# Designing a nanobody against a W2 domain-containing protein

The target is a W2 domain-containing protein from Mortierellaceae.

Target sequence: MAREIKTRSKLLKRFVTTEKHQRALLGGFERAIVESKTLMQKAPLILKAFYDNDIVDEEVILKWGEKPTKKYVSRESAKDVRTRVEPFLRWLAEAEEDSDEDSDEE

Starting nanobody, numbered sequentially along the chain: QVQLVETGGGLVQAGGSLRLSCATSGFISGDDIMGWYRQAPGKERELVASIDSLDVTKYADSVKGRFTISRDNAKNTISLEMNSLKPDDTAVYYCNIRNIFNPRKNNWGQGTQVTVSS

Computed backbone of the complex, before any changes:
């Protein structure tokens, strides 16, 4: 799954264009990783792939991280997901403070 | 604490091949990067190849097309297949695991010598 995200990022960007679509993608991500211990372990990198390939905007990811809800999975599972990806969320917030990410990626 | 043990080094003629293996123990996080570094006498340690849990790889320009990194979670191993070896590839090769988001998590093996004779 994660390898497919990198390979198919241009196709995903065609279908995931609005903030509403991006939030729905993150909801599907929650359901997928809660059902798989293997995907849960990789969750921070999967989320980073969404960011690195411009599939989901930084602001959407950070807002999603702050607010576990029971829309897609149980509230307990939603909290577990945010706990697991917290190293990435912290890293993402710190990168914004230090530099413009568009400039630094070159 | 993750422990890393490299094997597979040795002496080989230029143009030859070697396969390095790194046995890993302890917990490997899904946000760790695994890699191979090398250090020739009098030189700084340099990245040779890395692979993450999503199988995204990076290679030093000097080894692209000749070396292949892979991992096997079932065997807890990280491998480096080295083809078309050159004398300039002579170095001690180290296995490494580090965390992408936490620079304090950084683990090294003891190294294995690779010597490429002309």
């Amino acid at each position: 799954m994660a390898r497919e995200i990198k390979t198919r990022s241009k196709l995903l960007k065609r279908f995931v264009t609005t903030e509403k679509h991006q939030r729905a993608l993150l909801g599907g991500f929650e359901r997928a990783i809660v059902e798989s211990k293997t995907l849960m372990q990789k969750a921070p990198l999967i989320l980073k792939a969404f960011y690195d390939n411009d599939i989901v905007d930084e602001e959407v990811i950070l807002k999603w991280g702050e607010k576990p809800t029971k829309k897609y999975v149980s509230r307990e599972s939603a909290k577990d997901v945010r706990t697991r990806v917290e190293p990435f969320l912290r890293w993402l917030a710190e990168a914004e403070e230090d530099s413009d990410e568009d400039s630094d990626e070159e | 604490q993750v422990q890393l043990v490299e094997t597979g080094g040795g002496l080989v003629q230029a143009g030859g091949s070697l396969r390095l293996s790194c046995a890993t123990s302890g917990f490997i996080s899904g946000d760790d990067i695994m890699g191979w570094y090398r250090q020739a006498p009098g030189k700084e340690r340099e990245l040779v190849a890395s692979i993450d849990s999503l199988d995204v790889t990076k290679y030093a320009d000097s080894v692209k097309g000749r070396f292949t990194i892979s991992r096997d979670n079932a065997k807890n191993t990280i491998s480096l297949e080295m083809n078309s070896l050159k004398p300039d590839d002579t170095a001690v090769y180290y296995c490494n695991i580090r965390n992408i988001f936490n620079p304090r998590k950084n683990n090294w093996g003891q190294g294995t010598q690779v010597t490429v004779s002309s």

Every structure and binding effect described here is a computer prediction, and none has been measured.

## 1. p.Asp52Gly + p.Ile100Phe

Is the p.Asp52Gly + p.Ile100Phe mutant expected to keep, gain or lose binding to the target? It is likely to lose a great deal.

In the starting nanobody, Asp52 in CDR2 and Ile100 in CDR3 both rest against the target's helical Leu45. The mutant has no reliable predicted pose. Glycine removes one side chain and phenylalanine enlarges the other, so either a gap or crowding could be responsible. The starting design stays.

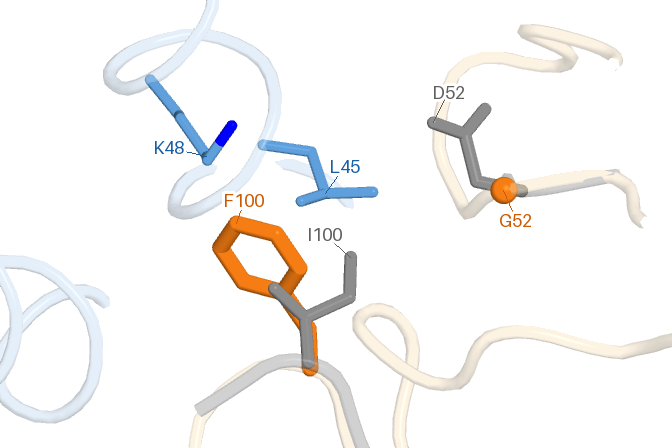
The p.Asp52Gly + p.Ile100Phe mutant overlaid on the earlier pose near target Leu45 and Lys48, with old side chains gray, new ones orange and target residues blue. Dashes in these pictures mark polar contacts in a single prediction; the description keeps to bonds found in a majority of the models.

## 2. p.Gly30Asp + p.Phe101Asp

Does p.Gly30Asp + p.Phe101Asp weaken binding? Yes, the prediction is far worse, and the pair is dropped.

Gly30 in CDR1 only grazes the target's Gln41, Leu45 and Arg84. Phe101 in CDR3 does much more, nestling among target Pro44, Leu45, Lys48, Pro87, Phe88 and Trp91. With both mutations, the nanobody cannot be placed with confidence. A charge in that largely hydrophobic pocket is the likelier culprit, although this mutant cannot separate the two changes.

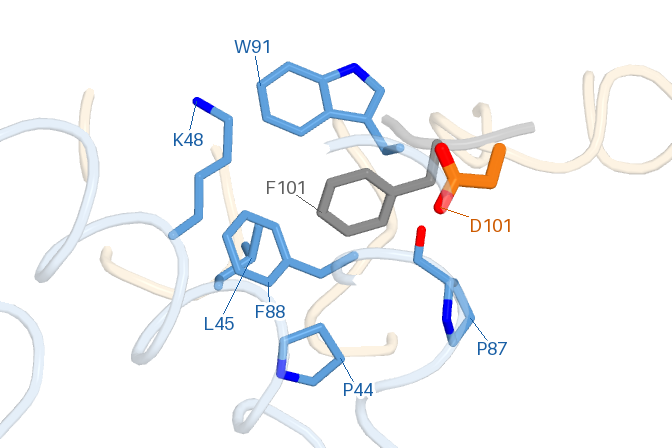
The p.Phe101Asp mutation overlaid on the earlier pose among target Pro44, Leu45, Lys48, Pro87, Phe88 and Trp91.

## 3. p.Phe101Ile

Is the p.Phe101Ile mutant worse at binding than the best design so far? Yes, it is predicted to be much worse, and Phe101 stays.

Isoleucine keeps the position hydrophobic, yet no dependable pose emerges. The pocket lined by the target's prolines, Phe88 and Trp91 therefore seems to ask for shape as well. A short, branched side chain probably cannot match the reach and flat face of an aromatic ring.

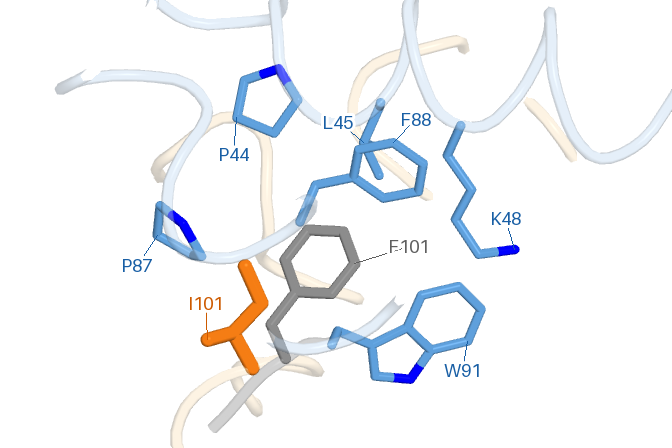
The p.Phe101Ile mutation overlaid on the earlier pose, with target Pro44, Pro87, Phe88 and Trp91 around it.

## 4. p.Ser53Trp

Does p.Ser53Trp improve binding, or is it a liability? It is a predicted liability, so the starting design stands.

Ser53 in CDR2 lightly brushes the target's Lys42 and Leu45, whereas tryptophan leans on target Gln41. The large ring may fit poorly beside these mostly polar neighbours, or it may disturb the loop. Gaining a packing contact does not guarantee a better design.

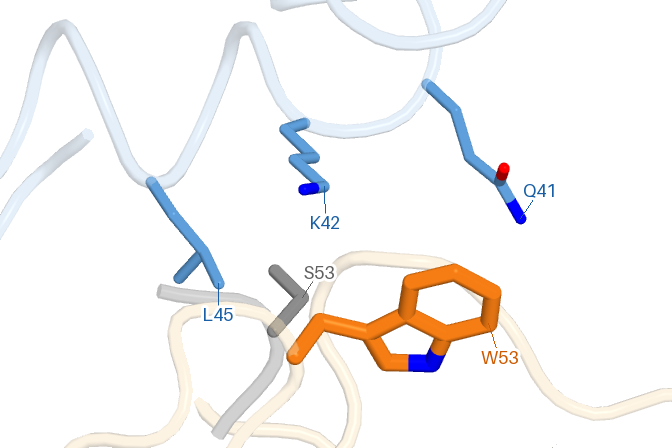
The p.Ser53Trp mutation beside target Gln41, Lys42 and Leu45.

## 5. p.Asp31Ile + p.Phe101Ile

Where does the p.Asp31Ile + p.Phe101Ile mutant stand relative to the best design so far? It falls far behind in predicted binding and is set aside.

Asp31 in CDR1 lies against the target's Pro44 and forms a salt bridge with target Arg84, which isoleucine cannot do. The mutant yields no trustworthy pose. However, p.Phe101Ile has that effect by itself, so the value of the salt bridge remains unknown.

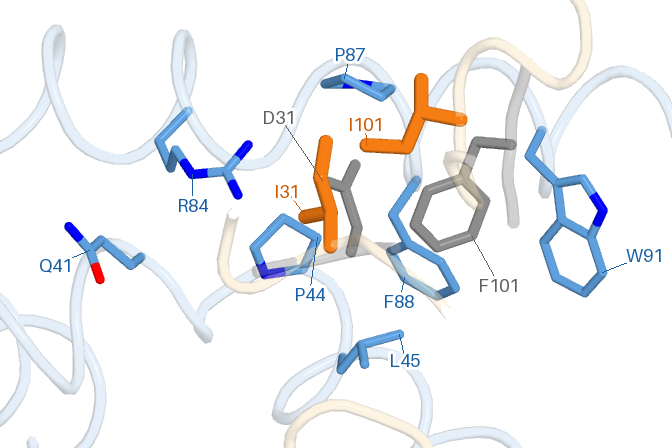
The p.Asp31Ile + p.Phe101Ile mutant overlaid on the earlier pose near target Pro44, Arg84, Phe88 and Trp91.

## 6. p.Ser53Gly + p.Val56Phe

What happens to binding in the p.Ser53Gly + p.Val56Phe mutant? It likely goes up, and this becomes the best design so far.

In CDR2, Val56 has no lasting contact, but phenylalanine reaches Ala2, Ile5 and Lys6 at the target's N-terminus. Gly53 trades serine's light touch for a backbone hydrogen bond to target Lys42. Between them, the nanobody's Leu54 gains packing on target Ile5 and a backbone-to-backbone hydrogen bond with Ala2.

The nanobody's Ile100 loses its contact with target Leu45, but a broader CDR2 footprint plausibly outweighs that. The two mutations share the credit.

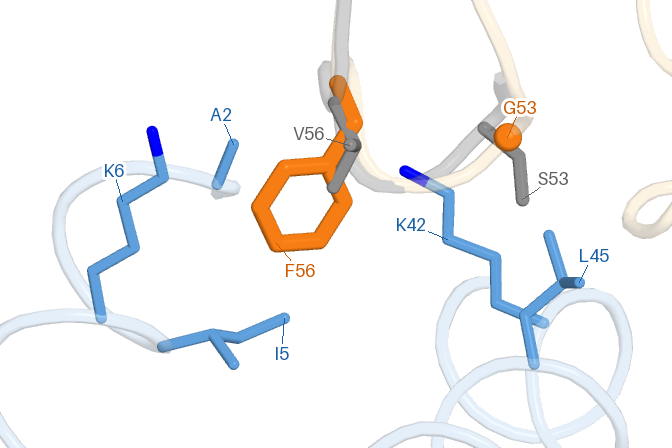
The p.Ser53Gly + p.Val56Phe mutations with target Ala2, Ile5, Lys6, Lys42 and Leu45.

## 7. p.Gly30Asp + p.Ile33Ala + p.Gly53Asn + p.Phe56Ile

Should we expect p.Gly30Asp + p.Ile33Ala + p.Gly53Asn + p.Phe56Ile to keep, gain or lose binding? A gain is likely, and all four mutations are carried forward.

In CDR1, Asp30 skims the target much as glycine does, including the oppositely charged Arg84, and position 33 has no steady contact before or after. Asn53 gives up the backbone bond and only brushes target Lys42 and Leu45. Ile56 keeps target Ala2 and Ile5 but lets go of Lys6.

Elsewhere, the nanobody's Ser29 loses a hydrogen bond to target Arg84, and its Asp31 loses packing on Leu45. Its Arg71 is no longer close to target Lys42, which may relieve repulsion. These contacts do not clearly explain the gain.

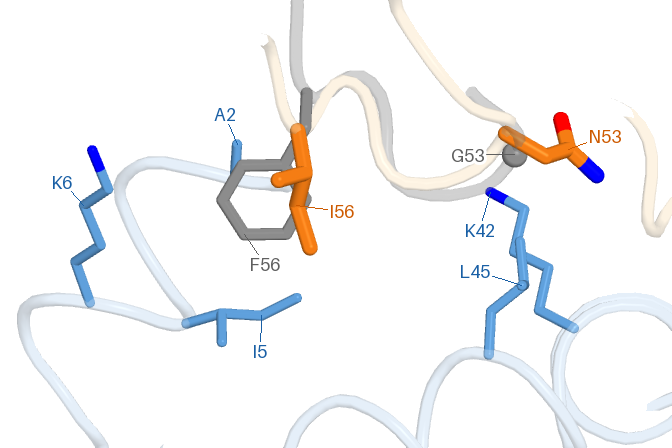
The p.Gly53Asn + p.Phe56Ile mutations with target Ala2, Ile5, Lys6, Lys42 and Leu45.

## 8. p.Asp52Phe + p.Phe101Ile

Does p.Asp52Phe + p.Phe101Ile weaken binding? Yes, it is predicted to do so severely, and neither mutation is kept.

The mutant puts a ring where Asp52 meets the target's Leu45 and takes one out of the pocket beside target Trp91. No convincing pose results. Since p.Phe101Ile alone is enough to unsettle the starting design, we learn little about phenylalanine at position 52.

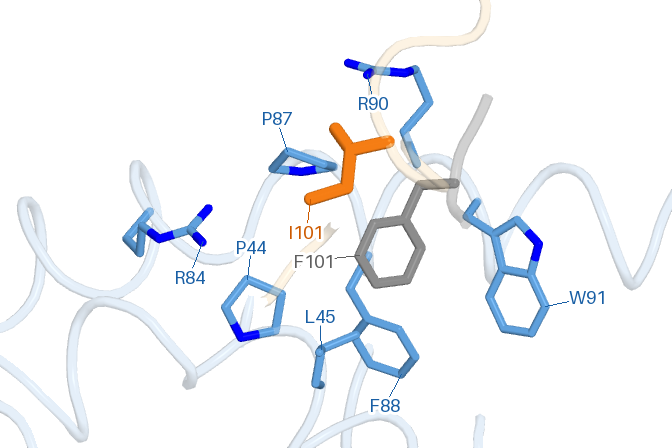
The p.Phe101Ile mutation overlaid on the earlier pose near target Pro44, Leu45, Pro87, Phe88 and Trp91.

## 9. p.Asp52Ala + p.Asn53Ser + p.Ile56Asp + p.Ile100Trp

Is p.Asp52Ala + p.Asn53Ser + p.Ile56Asp + p.Ile100Trp worse at binding than the best design so far? Yes, its prediction is far poorer, and it is discarded.

Ala52 offers the target's Leu45 less surface, Ser53 shortens a lightly touching side chain, and Asp56 brings charge to hydrophobic target Ala2 and Ile5. Trp100 adds bulk where isoleucine now sits against target Leu45 and Lys48. The pose becomes uncertain. As in mutant 1, position 52 shrinks while position 100 grows, but no single cause can be picked out.

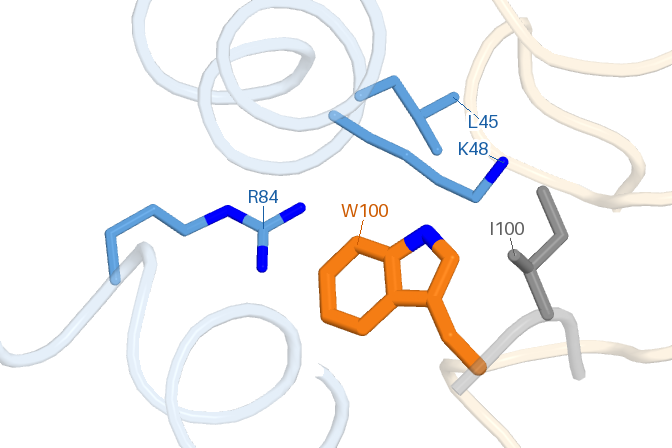
The p.Ile100Trp mutation overlaid on the earlier pose near target Leu45, Lys48 and Arg84.

## 10. p.Ile100Val

Does p.Ile100Val improve binding, or is it a liability? It improves predicted binding, and the mutant becomes the best design so far.

Valine touches the same target residues as isoleucine, Leu45 and Lys48, so the contacts alone do not explain the gain. Being one carbon smaller, it may let CDR3 settle more comfortably against the helix. That would fit the poor results of the mutants carrying phenylalanine or tryptophan here, although both contain other mutations.

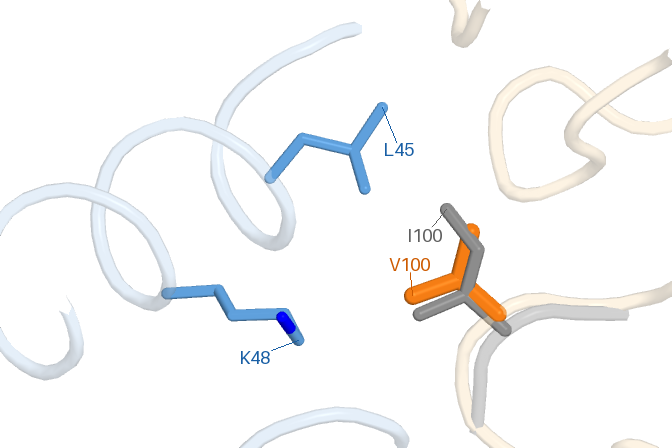
The p.Ile100Val mutation against target Leu45 and Lys48.

## 11. p.Phe101Asp

Where does the p.Phe101Asp mutant stand relative to the best design so far? It is a long way behind in predicted binding, so Phe101 is retained.

Without the ring between the target's Pro44, Leu45, Lys48, Pro87, Phe88 and Trp91, no credible pose is found. Aspartate is short and costly to strip of water, and the nearby target lysine apparently cannot compensate. This mutation could by itself account for the result of mutant 2.

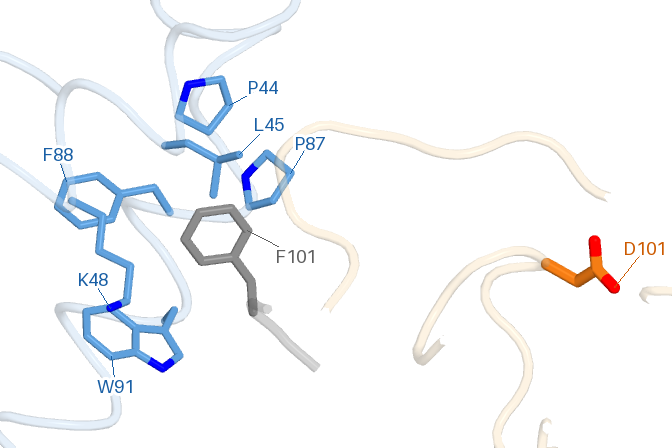
The p.Phe101Asp mutation overlaid on the earlier pose among target Pro44, Leu45, Lys48, Pro87, Phe88 and Trp91.

## 12. p.Asn53Gly + p.Ile56Val

What happens to binding with p.Asn53Gly + p.Ile56Val? It likely goes down, and the pair is not adopted.

In the best design so far, Asn53 lies against the target's Lys42, and glycine replaces that contact with a backbone hydrogen bond. Val56 still meets target Ala2, as isoleucine does. The nanobody's Leu54 gains packing on Ala2 but loses its backbone bond to it, and its Asp52 leaves target Leu45.

Gly53 also appears in the improved mutant 6, alongside phenylalanine, so its effect may depend on how well position 56 supports the loop.

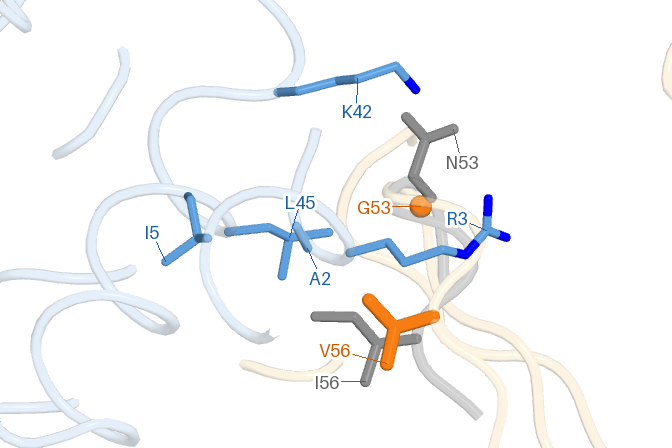
The p.Asn53Gly + p.Ile56Val mutations near target Ala2, Ile5, Lys42 and Leu45.

## 13. p.Arg104Thr

Is the p.Arg104Thr mutant expected to keep, gain or lose binding? It is likely to keep about the same binding, and the best design so far is unchanged.

Neither arginine nor threonine at this CDR3 position makes a lasting contact with the target. Removing the positive charge therefore seems to cost little, even though the target has a strongly acidic tail.

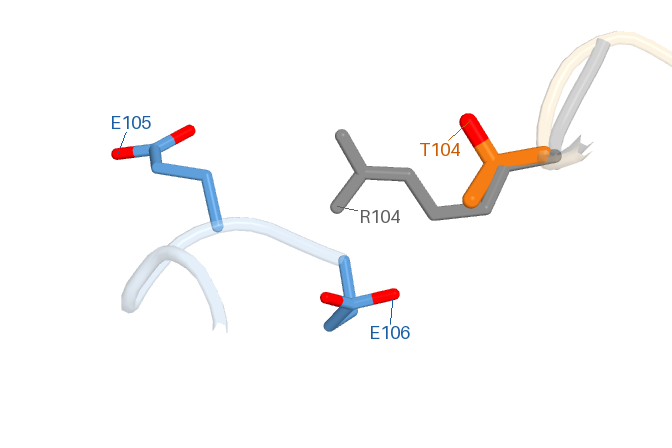
The p.Arg104Thr mutation shown with target Glu105 and Glu106.

## 14. p.Arg104Gln

Does p.Arg104Gln weaken binding? No, predicted binding looks essentially unaffected, and Arg104 stays.

Glutamine is neutral like threonine but longer, and it too finds no steady partner on the target. Similar results for three different polar side chains suggest that this position lies outside the working interface.

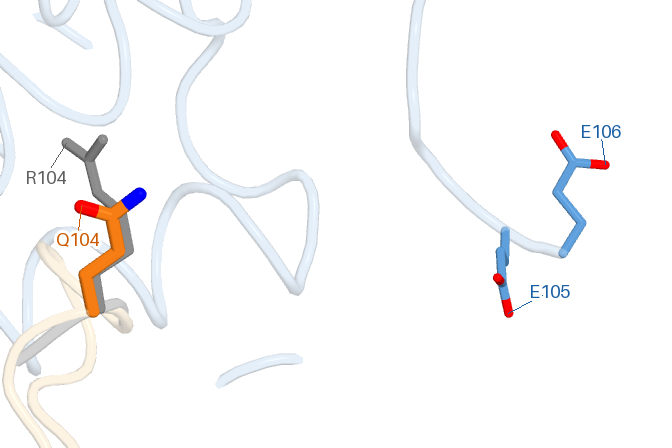
The p.Arg104Gln mutation shown with target Glu105 and Glu106.

## 15. p.Ala33Val + p.Asn53Ser + p.Ile56Val + p.Val100Ile

Is p.Ala33Val + p.Asn53Ser + p.Ile56Val + p.Val100Ile worse at binding than the best design so far? Yes, it is predicted to be far worse, and none of the four is kept.

Position 33 still makes no steady contact. Ser53 swaps packing on the target's Lys42 for a backbone hydrogen bond, while Val56 leaves target Ala2 and only grazes Lys6. Ile100 keeps target Leu45 and Lys48 but undoes the favorable change of mutant 10.

The nanobody's Leu54 also loses target Met1. One pairing of like charges disappears, nanobody Lys58 with target Lys48, while another returns, nanobody Arg71 with target Lys42. A looser hold on the target's N-terminus may contribute to the drop.

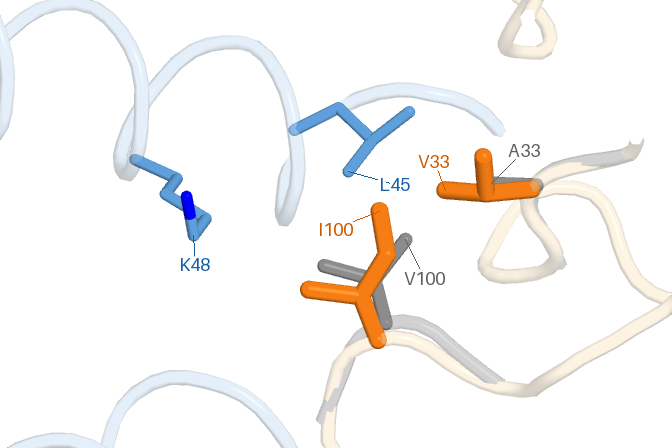
The p.Ala33Val + p.Val100Ile mutations shown with target Leu45 and Lys48.

## 16. p.Leu54Pro + p.Asp55Ala

Does p.Leu54Pro + p.Asp55Ala improve binding, or is it a liability? It is predicted to be a serious liability and is rejected.

Leu54 in CDR2 sits among the target's Met1, Ile5, Lys42, Leu45 and Ile46, and its backbone bonds to that of Ala2. Asp55 hardly touches target Ala2. The mutant has no reliable pose. Proline is the stronger suspect because it shortens the side chain, constrains the loop and removes a backbone hydrogen-bond donor, but neither mutation is tested alone.

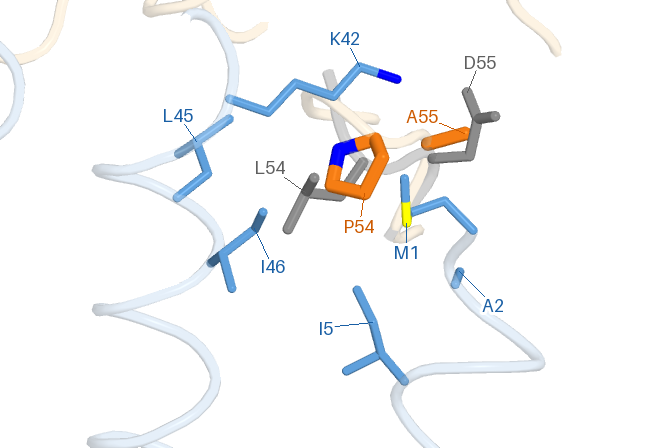
The p.Leu54Pro + p.Asp55Ala mutant overlaid on the earlier pose near target Met1, Ala2, Ile5, Lys42, Leu45 and Ile46.

## What this target wants from a binder

The best design overall is mutant 10, which differs from the start by p.Gly30Asp + p.Ile33Ala + p.Ser53Asn + p.Val56Ile + p.Ile100Val. Its predicted binding is far better, and its interface is modelled with confidence.

Final sequence: QVQLVETGGGLVQAGGSLRLSCATSGFISDDDAMGWYRQAPGKERELVASIDNLDITKYADSVKGRFTISRDNAKNTISLEMNSLKPDDTAVYYCNIRNVFNPRKNNWGQGTQVTVSS

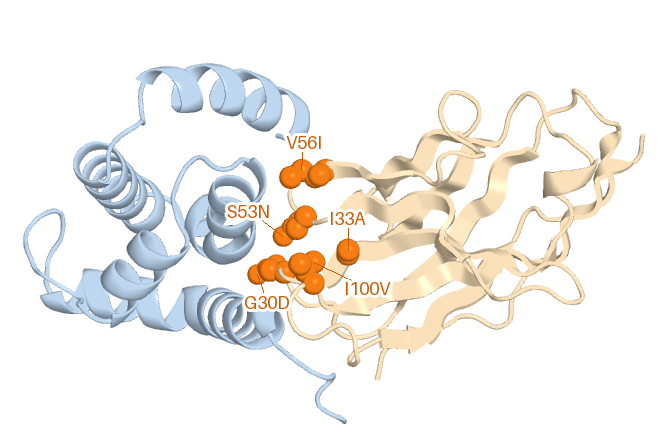
The final complex, with the target pale blue, the nanobody pale orange and the side chains that differ from the start as orange spheres.

The predictions favor two hydrophobic anchors on either side of the target's Leu45. The clearest is the aromatic Phe101, in the pocket that includes target Pro44, Pro87, Phe88 and Trp91. The other appears to be Leu54, which joins the target's N-terminus to the helix bearing Lys42 and Ile46 and adds a backbone bond to Ala2.

Around these anchors, they favor a compact valine at nanobody position 100, a hydrophobic side chain larger than valine at 56, and a modest residue such as asparagine at 53. The final design also has Asp30 against target Gln41, Asp31 paired with target Arg84 and Asp52 on target Leu45, although none is tested alone. Position 104 tolerates different polar residues.

The predictions argue against isoleucine or aspartate at nanobody position 101 and tryptophan at 53. On the weaker evidence of combined mutations, they also discourage proline at 54, aspartate at 56, and shrinking 52 while placing a large ring at 100.